The target is a TFIIB-type zinc ribbon-containing protein from the Terrabacteria group, possibly just one domain of it. Its site is a helical surface flanked by two strands, one near the N-terminus and one farther along the chain, each able to pair with a strand of our 66-residue minibinder. Every structure and binding outcome here is computed rather than measured.

Target sequence: MGNITLSFTVQGDSEGYVTFECPYCGSEFKLQAGEVQSDEEPVLELFCPYCGLAKEKSAFWSKDVRDKARALAENYMIEELNKAFGKMARSINRQKSIIKMTYKPLKKVYVKELKNADTAETEFQCTCCNRRVKALYCAGASKIFCPYCGVDL

Starting binder: NPPPPPPNANEVRVIIELPPRRFEVRPDRIIVRVGEFVVVYQIRRLGPRRIELEGEVETEVPFRLQ

The predicted pose of the binder on its target:
């Protein structure tokens, strides 16, 4: 009766960047996969590089990642139910009981593959933590914050 | 579930948590609940000694990402 945990991986682009999305402003930015999931320097929160607001790291998963997670979670539950009720029906039918049971399986949902496209954002490296971020930048109009430290880049 | 491989420099691992399941059995249906996720199985009589279980998902699966 405990919680069930599933996992999948998101592959970085040709430079190792993975797209994240601010839960507040909705803007996308990219982080190095190895830097965001460092065992040596664990990352628990991120700052949006555009709006500067902070939230737990898990809030920054992109819409595409969230959609894939939902489909995988639904398919896991569908498979478990089909297995449990399929076994139940077969067990009932093997008994010399007076009842036969037909189980109609639930249909699984489509799992869309994640896109891994290179894009042309500006790369910044934080002088405080040395971690990198790619974000849209317009010189003279934009300010970029480090997603790990929250400092001006 | 087999343990996921350690993340490498070019990928990140997404972890999905699901709450435990509950079952409710009524004379004409079985209701499966996982938090707010609900599947309702109708119990249909196809003949004097034959029944059919057919389910329909009523809500989306709740989950958390880490």
């Amino acid at each position: 009766m405990g919680n069930i945990t599933l996992s999948f991986t998101v592959q970085g682009d040709s430079e190792g960047y993975v797209t994240f999305e601010c839960p507040y402003c909705g803007s996308e930015f990219k982080l190095q996969a190895g830097e965001v999931q460092s065992d040596e320097e664990p990352v628990l929160e991120l700052f949006c590089p555009y709006c500067g607001l902070a939230k737990e790291k898990s809030a920054f998963w992109s819409k595409d990642v969230r959609d894939k997670a939902r489909a995988l979670a639904e398919n896991y539950m569908i498979e478990e139910l089909n297995k449990a009720f399929g076994k139940m029906a077969r067990s009932i039918n093997r008994q010399k009981s007076i009842i036969k049971m037909t189980y109609k399986p639930l249909k699984k949902v489509y799992v869309k593959e994640l896109k891994n496209a290179d894009t042309a954002e500006t790369e910044f490296q934080c002088t405080c933590c040395n971690r990198r971020v790619k974000a849209l930048y317009c010189a003279g109009a934009s300010k970029i914050f480090c997603p790990y430290c929250g400092v001006d880049l | 579930n087999p343990p996921p491989p350690p993340p490498n420099a070019n990928e990140v691992r997404v972890i999905i948590e699901l709450p435990p399941r509950r079952f409710e059995v009524r004379p004409d249906r079985i209701i499966v609940r996982v938090g707010e996720f609900v599947v309702v199985y109708q119990i249909r009589r196809l003949g004097p000694r034959r029944i059919e279980l057919e389910g329909e998902v009523e809500t989306e699966v709740p989950f958390r990402l880490q």

Each variant makes its swaps in the baseline, the best binder up to that point.

## Variant 1: E17→Y

Binder loop residue E17 only grazes target I4 and T5. The prediction is that E17→Y strengthens binding, and it enters the baseline. Tyrosine grazes the same pair, while contacts around target E74 and M77 reshuffle without clearly explaining the gain.

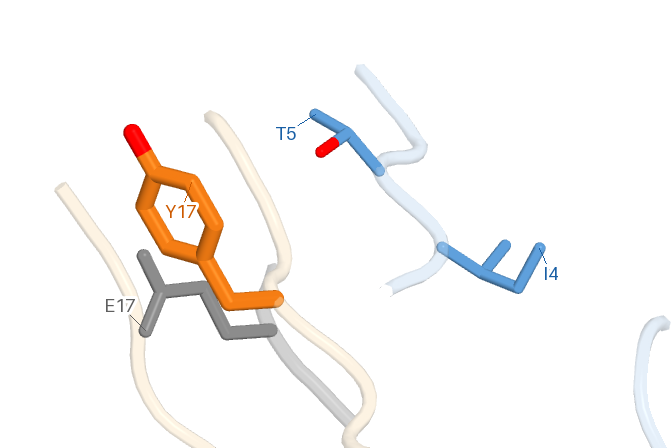
E17→Y beside target I4 and T5, with the old side chain gray, the new one orange and target residues blue. Dashes in these pictures mark polar contacts in a single prediction; the text goes by what most predictions agree on, which may be fewer bonds.

## Variant 2: F23→R

F23, on the binder's second strand, rests against target F85. This variant is predicted to bind far less strongly than the baseline. Arginine hardly reaches F85, and a flexible, charged side chain is probably a poor substitute for a ring on this nonpolar surface.

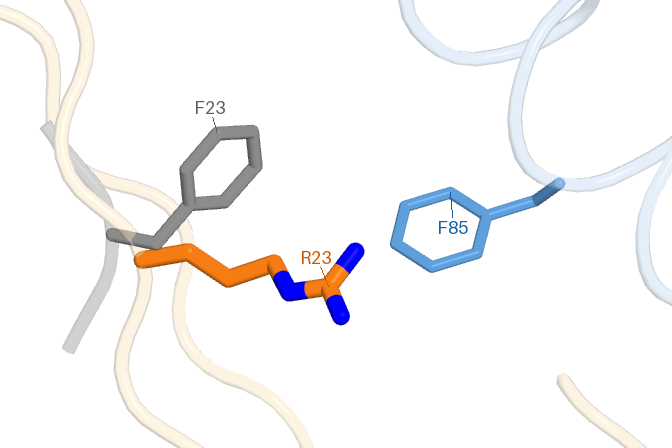
F23→R beside target F85.

## Variant 3: I51→V

I51, on the binder's fifth strand, contacts target I99 and M101 and makes backbone hydrogen bonds with K100 and T102. With I51→V, modelled binding is reduced. Valine keeps all these partners, but with one carbon fewer it probably fills the space less well.

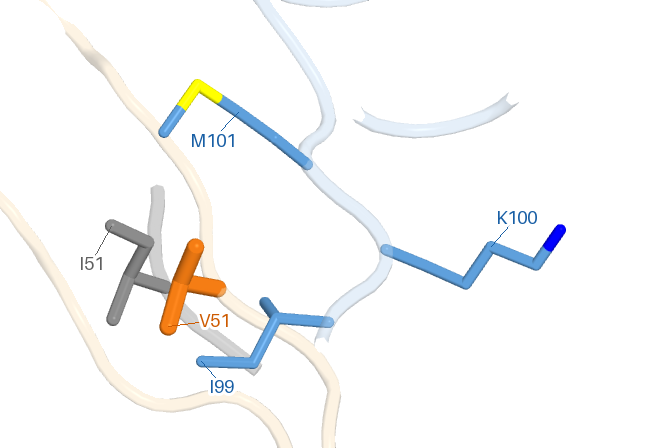
I51→V with target I99, K100 and M101.

## Variant 4: V61→P

Binder loop residue V61 brushes target R70. With V61→P, the computed association is favored over the baseline, so the swap is kept. Proline touches R70 just as lightly, so the benefit may come from stiffening the loop.

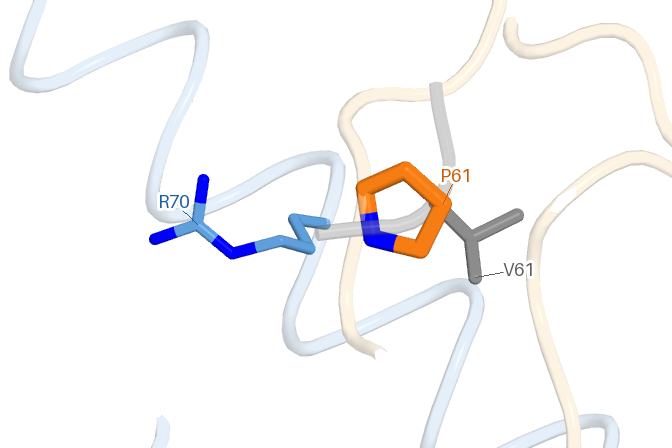
V61→P near target R70.

## Variant 5: E52→T and L53→W

On the binder's fifth strand, E52 forms a salt bridge with target K104, while L53 contacts F85 and Y103 and pairs with the T102 and K104 backbone. Think of these swaps as a large predicted downgrade. Threonine trades the salt bridge for hydrogen bonds to target T102, and tryptophan leaves F85 for M88 and M101, keeping Y103. Either the lost charge pair or the bulky ring could be responsible.

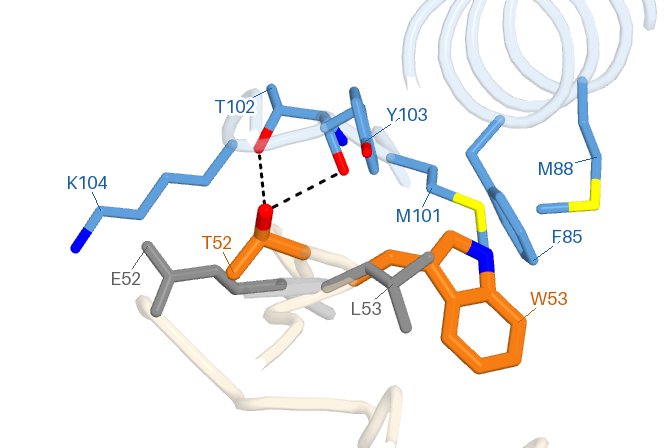
E52→T and L53→W with target F85, M88, M101, T102, Y103 and K104.

## Variant 6: Y41→E

Y41, on the binder's fourth strand, lies against target F85, Y103 and L106 and hydrogen-bonds to Y103. Where Y41→E is made, predicted affinity drops sharply. Glutamate retains only the F85 contact, and its charge is likely unwelcome in this hydrophobic cluster.

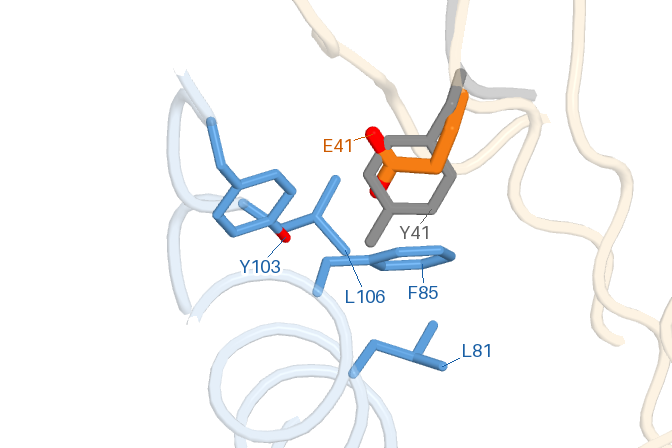
Y41→E among target L81, F85, Y103 and L106.

## Variant 7: R21→E

Binder loop residue R21 leans on target M77. The expectation is that R21→E leaves binding about unchanged, and the baseline stands. Glutamate turns to target M1 and hydrogen-bonds to its backbone, perhaps exchanging one modest contact for another.

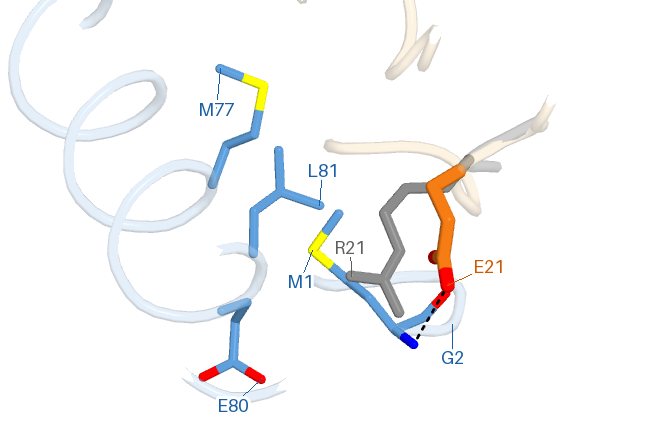
R21→E with target M1, G2, M77, E80 and L81.

## Variant 8: F63→A

F63, on the binder's sixth strand, contacts target A73. The variant is computed to bind about as strongly as the baseline, which keeps F63. Alanine only skims target A69, R70 and A73, but binder F37 gains contacts with the last two and may compensate.

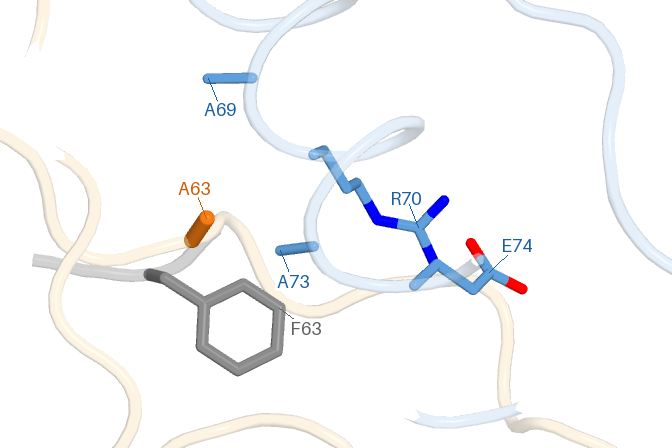
F63→A facing target A69, R70, A73 and E74.

## Variant 9: Y17→E and R49→D

Both binder residues sit in loops: Y17 touches target T5, while R49 contacts I98 and pairs with the K100 backbone. With both swaps, predicted binding is roughly maintained, and neither is kept. Glutamate only skirts target N3, I4 and T5, while aspartate preserves both contacts of R49, which may not need its positive charge. Since Y17→E undoes an earlier gain, the two swaps could also be offsetting each other.

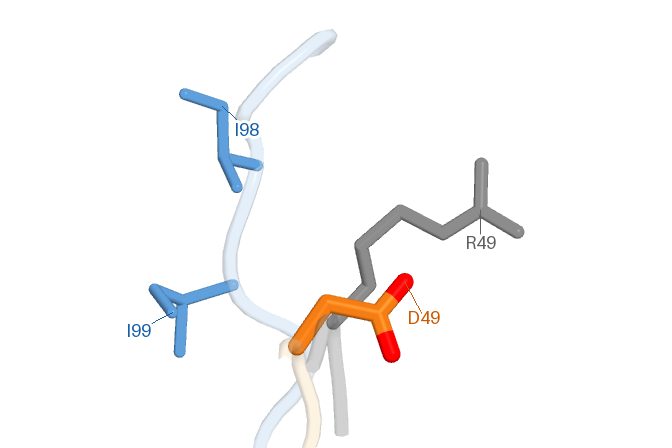
R49→D beside target I98 and I99.

## Variant 10: I51→A

Binder I51 lies against target I99 and M101 within the strand pairing. For the binder carrying I51→A, association is strongly disfavored in the model. Alanine keeps the backbone bonds and the M101 contact but loses I99. The trend from isoleucine through valine to alanine suggests that nonpolar bulk matters here.

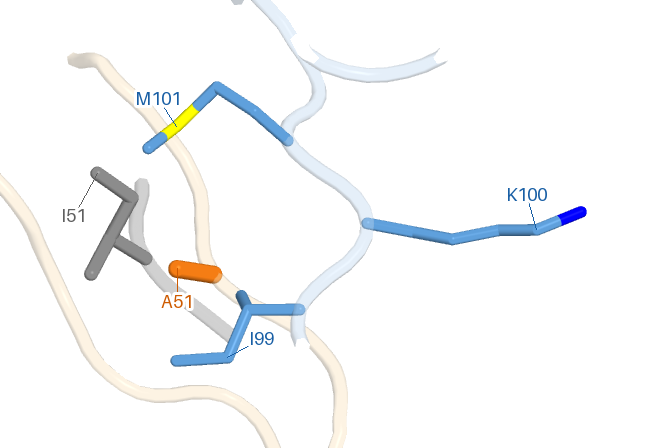
I51→A with target I99, K100 and M101.

## Variant 11: R13→P and Y41→R

R13, on the binder's first strand, contacts target S7 and hydrogen-bonds through its backbone to Q37; binder Y41 meets target F85, Y103 and L106. The pair amounts to a major downgrade in predicted binding. Proline loses both contacts and lacks the backbone NH of a normal strand residue. Arginine reaches target F85, L106 and the K104 backbone but, like glutamate earlier, loses Y103. Either swap could account for the drop.

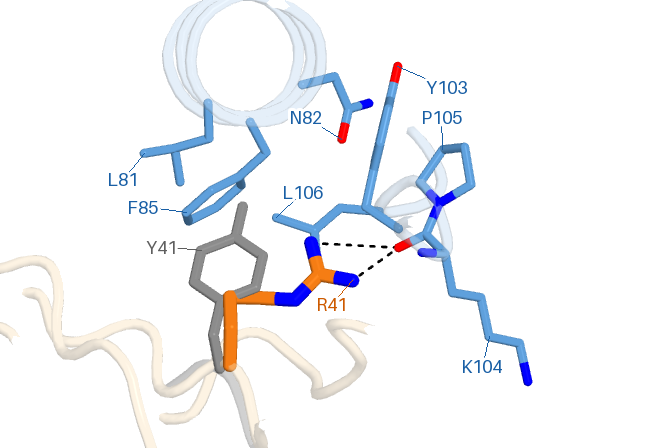
Y41→R with target L81, F85, Y103, K104 and L106.

## Variant 12: P61→L

Binder P61 sits in its loop, just within reach of target R70. With P61→L, computed affinity slips. Leucine makes the same faint contact. Proline now outperforms both valine and leucine, which fits a role in shaping the backbone.

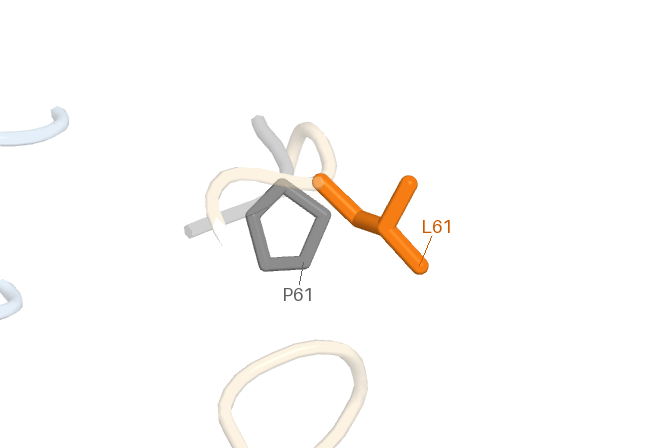
P61→L, with no target residue close enough to be drawn.

## Variant 13: R50→D

R50, on the binder's fifth strand, scarcely meets target K100. The model suggests that R50→D weakens binding. Aspartate grazes target K100 and T102 without forming a salt bridge. The contacts do not explain the loss, though aspartate is generally a poor strand former.

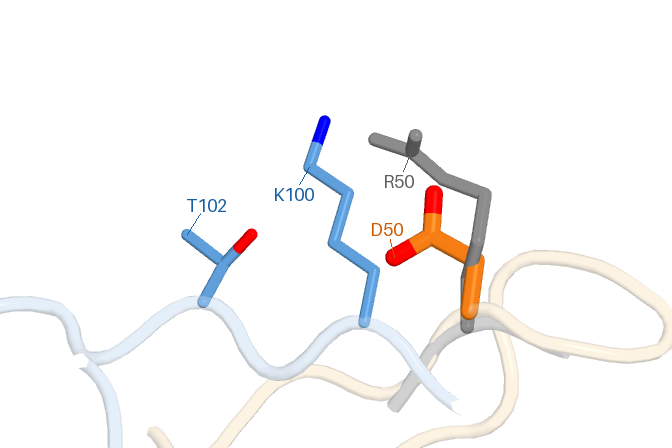
R50→D near target K100 and T102.

## Variant 14: L53→A

The side chain of binder L53 nestles against target F85 and Y103. This variant is predicted to bind much less strongly than the baseline. Alanine keeps the backbone pairing but loses both side-chain contacts, probably leaving a cavity. Like the earlier tryptophan, it fails to engage F85.

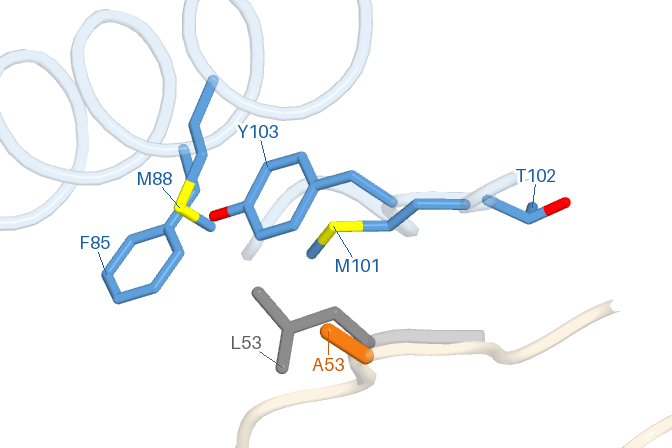
L53→A with target F85, M88, M101, T102 and Y103.

## Variant 15: N10→V and L18→R

N10, on the binder's first strand, hydrogen-bonds to target Q11, G12 and G16. Binder loop residue L18 pairs with the target I4 backbone and contacts I4, L6 and Y76. With both swaps, predicted binding is enhanced, and this variant becomes the baseline.

The pose shifts, and the first strand slides by two residues. Binder V10 takes over the former place of V12, pairing with target V10 and contacting V18, A33, Q37 and W61. Binder R18 lies against target I4 and M77 and forms a salt bridge with E80. The new register plausibly suits both side chains, but neither swap can be credited alone.

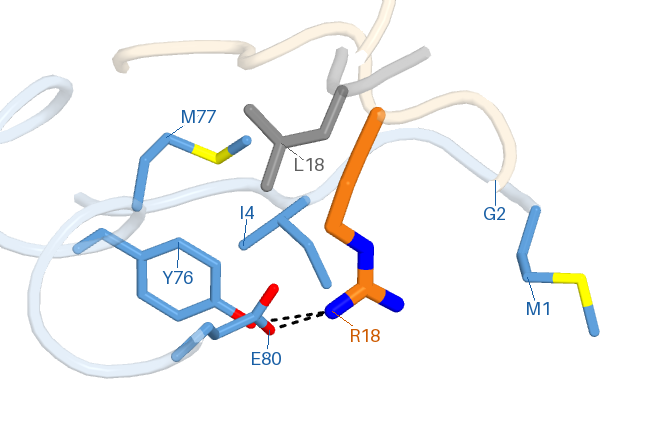
L18→R with target I4, Y76, M77 and E80, the old binder laid onto the new pose.

## Variant 16: V14→I and E60→R

Binder V14 now pairs with target L6 and contacts F8 and A69, while E60, in a binder loop, forms a salt bridge with target R70. The computed association is on par with the baseline, so neither swap is kept. Isoleucine adds a contact with target L72, while arginine touches E74 but puts like charge beside R70. A gain may cancel a loss, or both effects may be small.

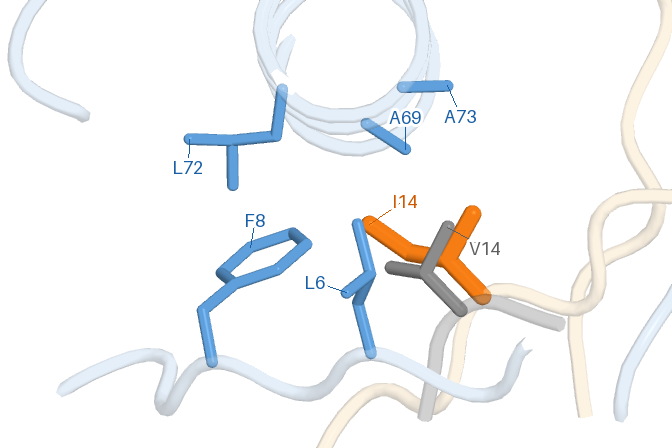
V14→I among target L6, F8, A69, L72 and A73.

## Variant 17: I15→Y

I15, on the binder's first strand, touches target N3. Think of I15→Y as neutral for predicted binding; the baseline is unchanged. Tyrosine adds a hydrogen bond to N3, which may be worth little if water can serve equally well.

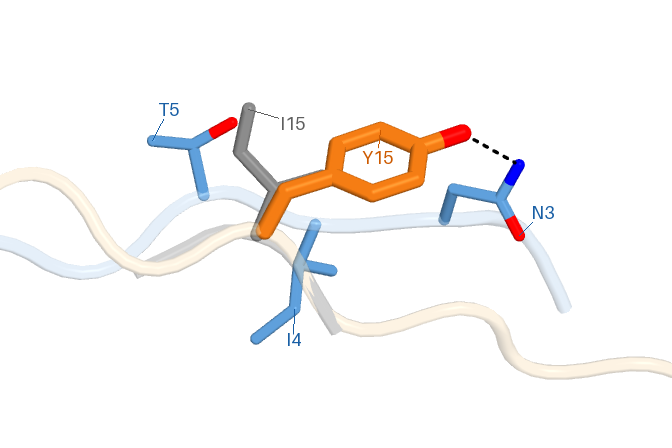
I15→Y beside target N3, I4 and T5.

## Variant 18: A9→E

A9, early in the binder's first strand, contacts target Q11. Where A9→E is made, modelled affinity is essentially preserved, and the swap is not kept. Glutamate adds a hydrogen bond to target T9 and a backbone one to Q37, but these polar contacts probably do little more than repay the cost of shedding water.

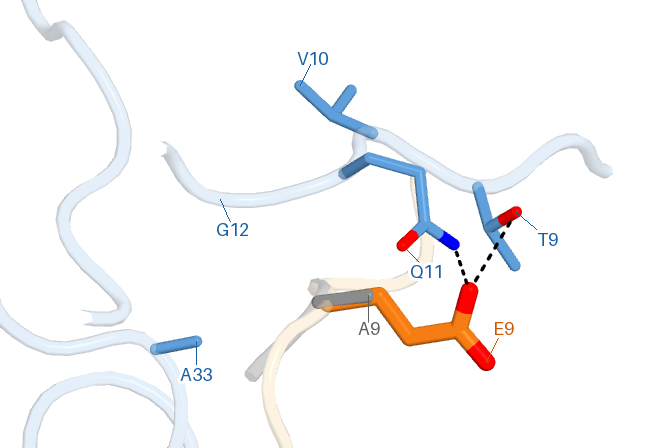
A9→E with target T9, V10, Q11, G12 and A33.

## What this target wants

The best design is variant 15, which carries N10→V, E17→Y, L18→R and V61→P. It has a confidently modelled interface and is predicted to bind far better than the starting binder.

Final binder: NPPPPPPNAVEVRVIIYRPPRRFEVRPDRIIVRVGEFVVVYQIRRLGPRRIELEGEVETEPPFRLQ

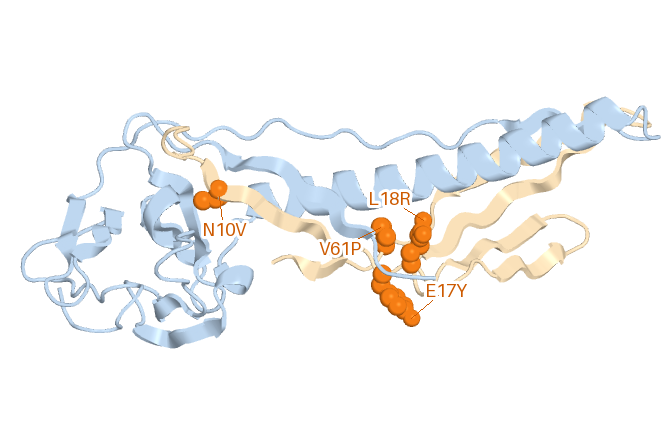
The final complex, with the target pale blue, the binder pale orange and side chains that differ from the start as orange spheres.

The predictions favor a binder that pairs with both target strands and covers the nonpolar surface between them. The clearest preferences are around target F85, I99, M101 and Y103: phenylalanine at binder position 23, tyrosine at 41, isoleucine at 51 and leucine at 53. Avoid charge at 23 or 41 and smaller side chains at 51 or 53. Tryptophan at 53 and proline at 13 are also suspect, though each is tried only alongside another swap.

Along the target's N-terminal strand, the favored pose uses nonpolar binder residues V10, V12, V14 and I16, followed by R18 paired with target E80. The predictions also prefer proline at binder position 61 and arginine over aspartate at 50, with less clear support for tyrosine at 17. Binder positions 9, 15, 21 and 63 tolerate the swaps tried, and extra hydrogen bonds at the first three bring no predicted gain.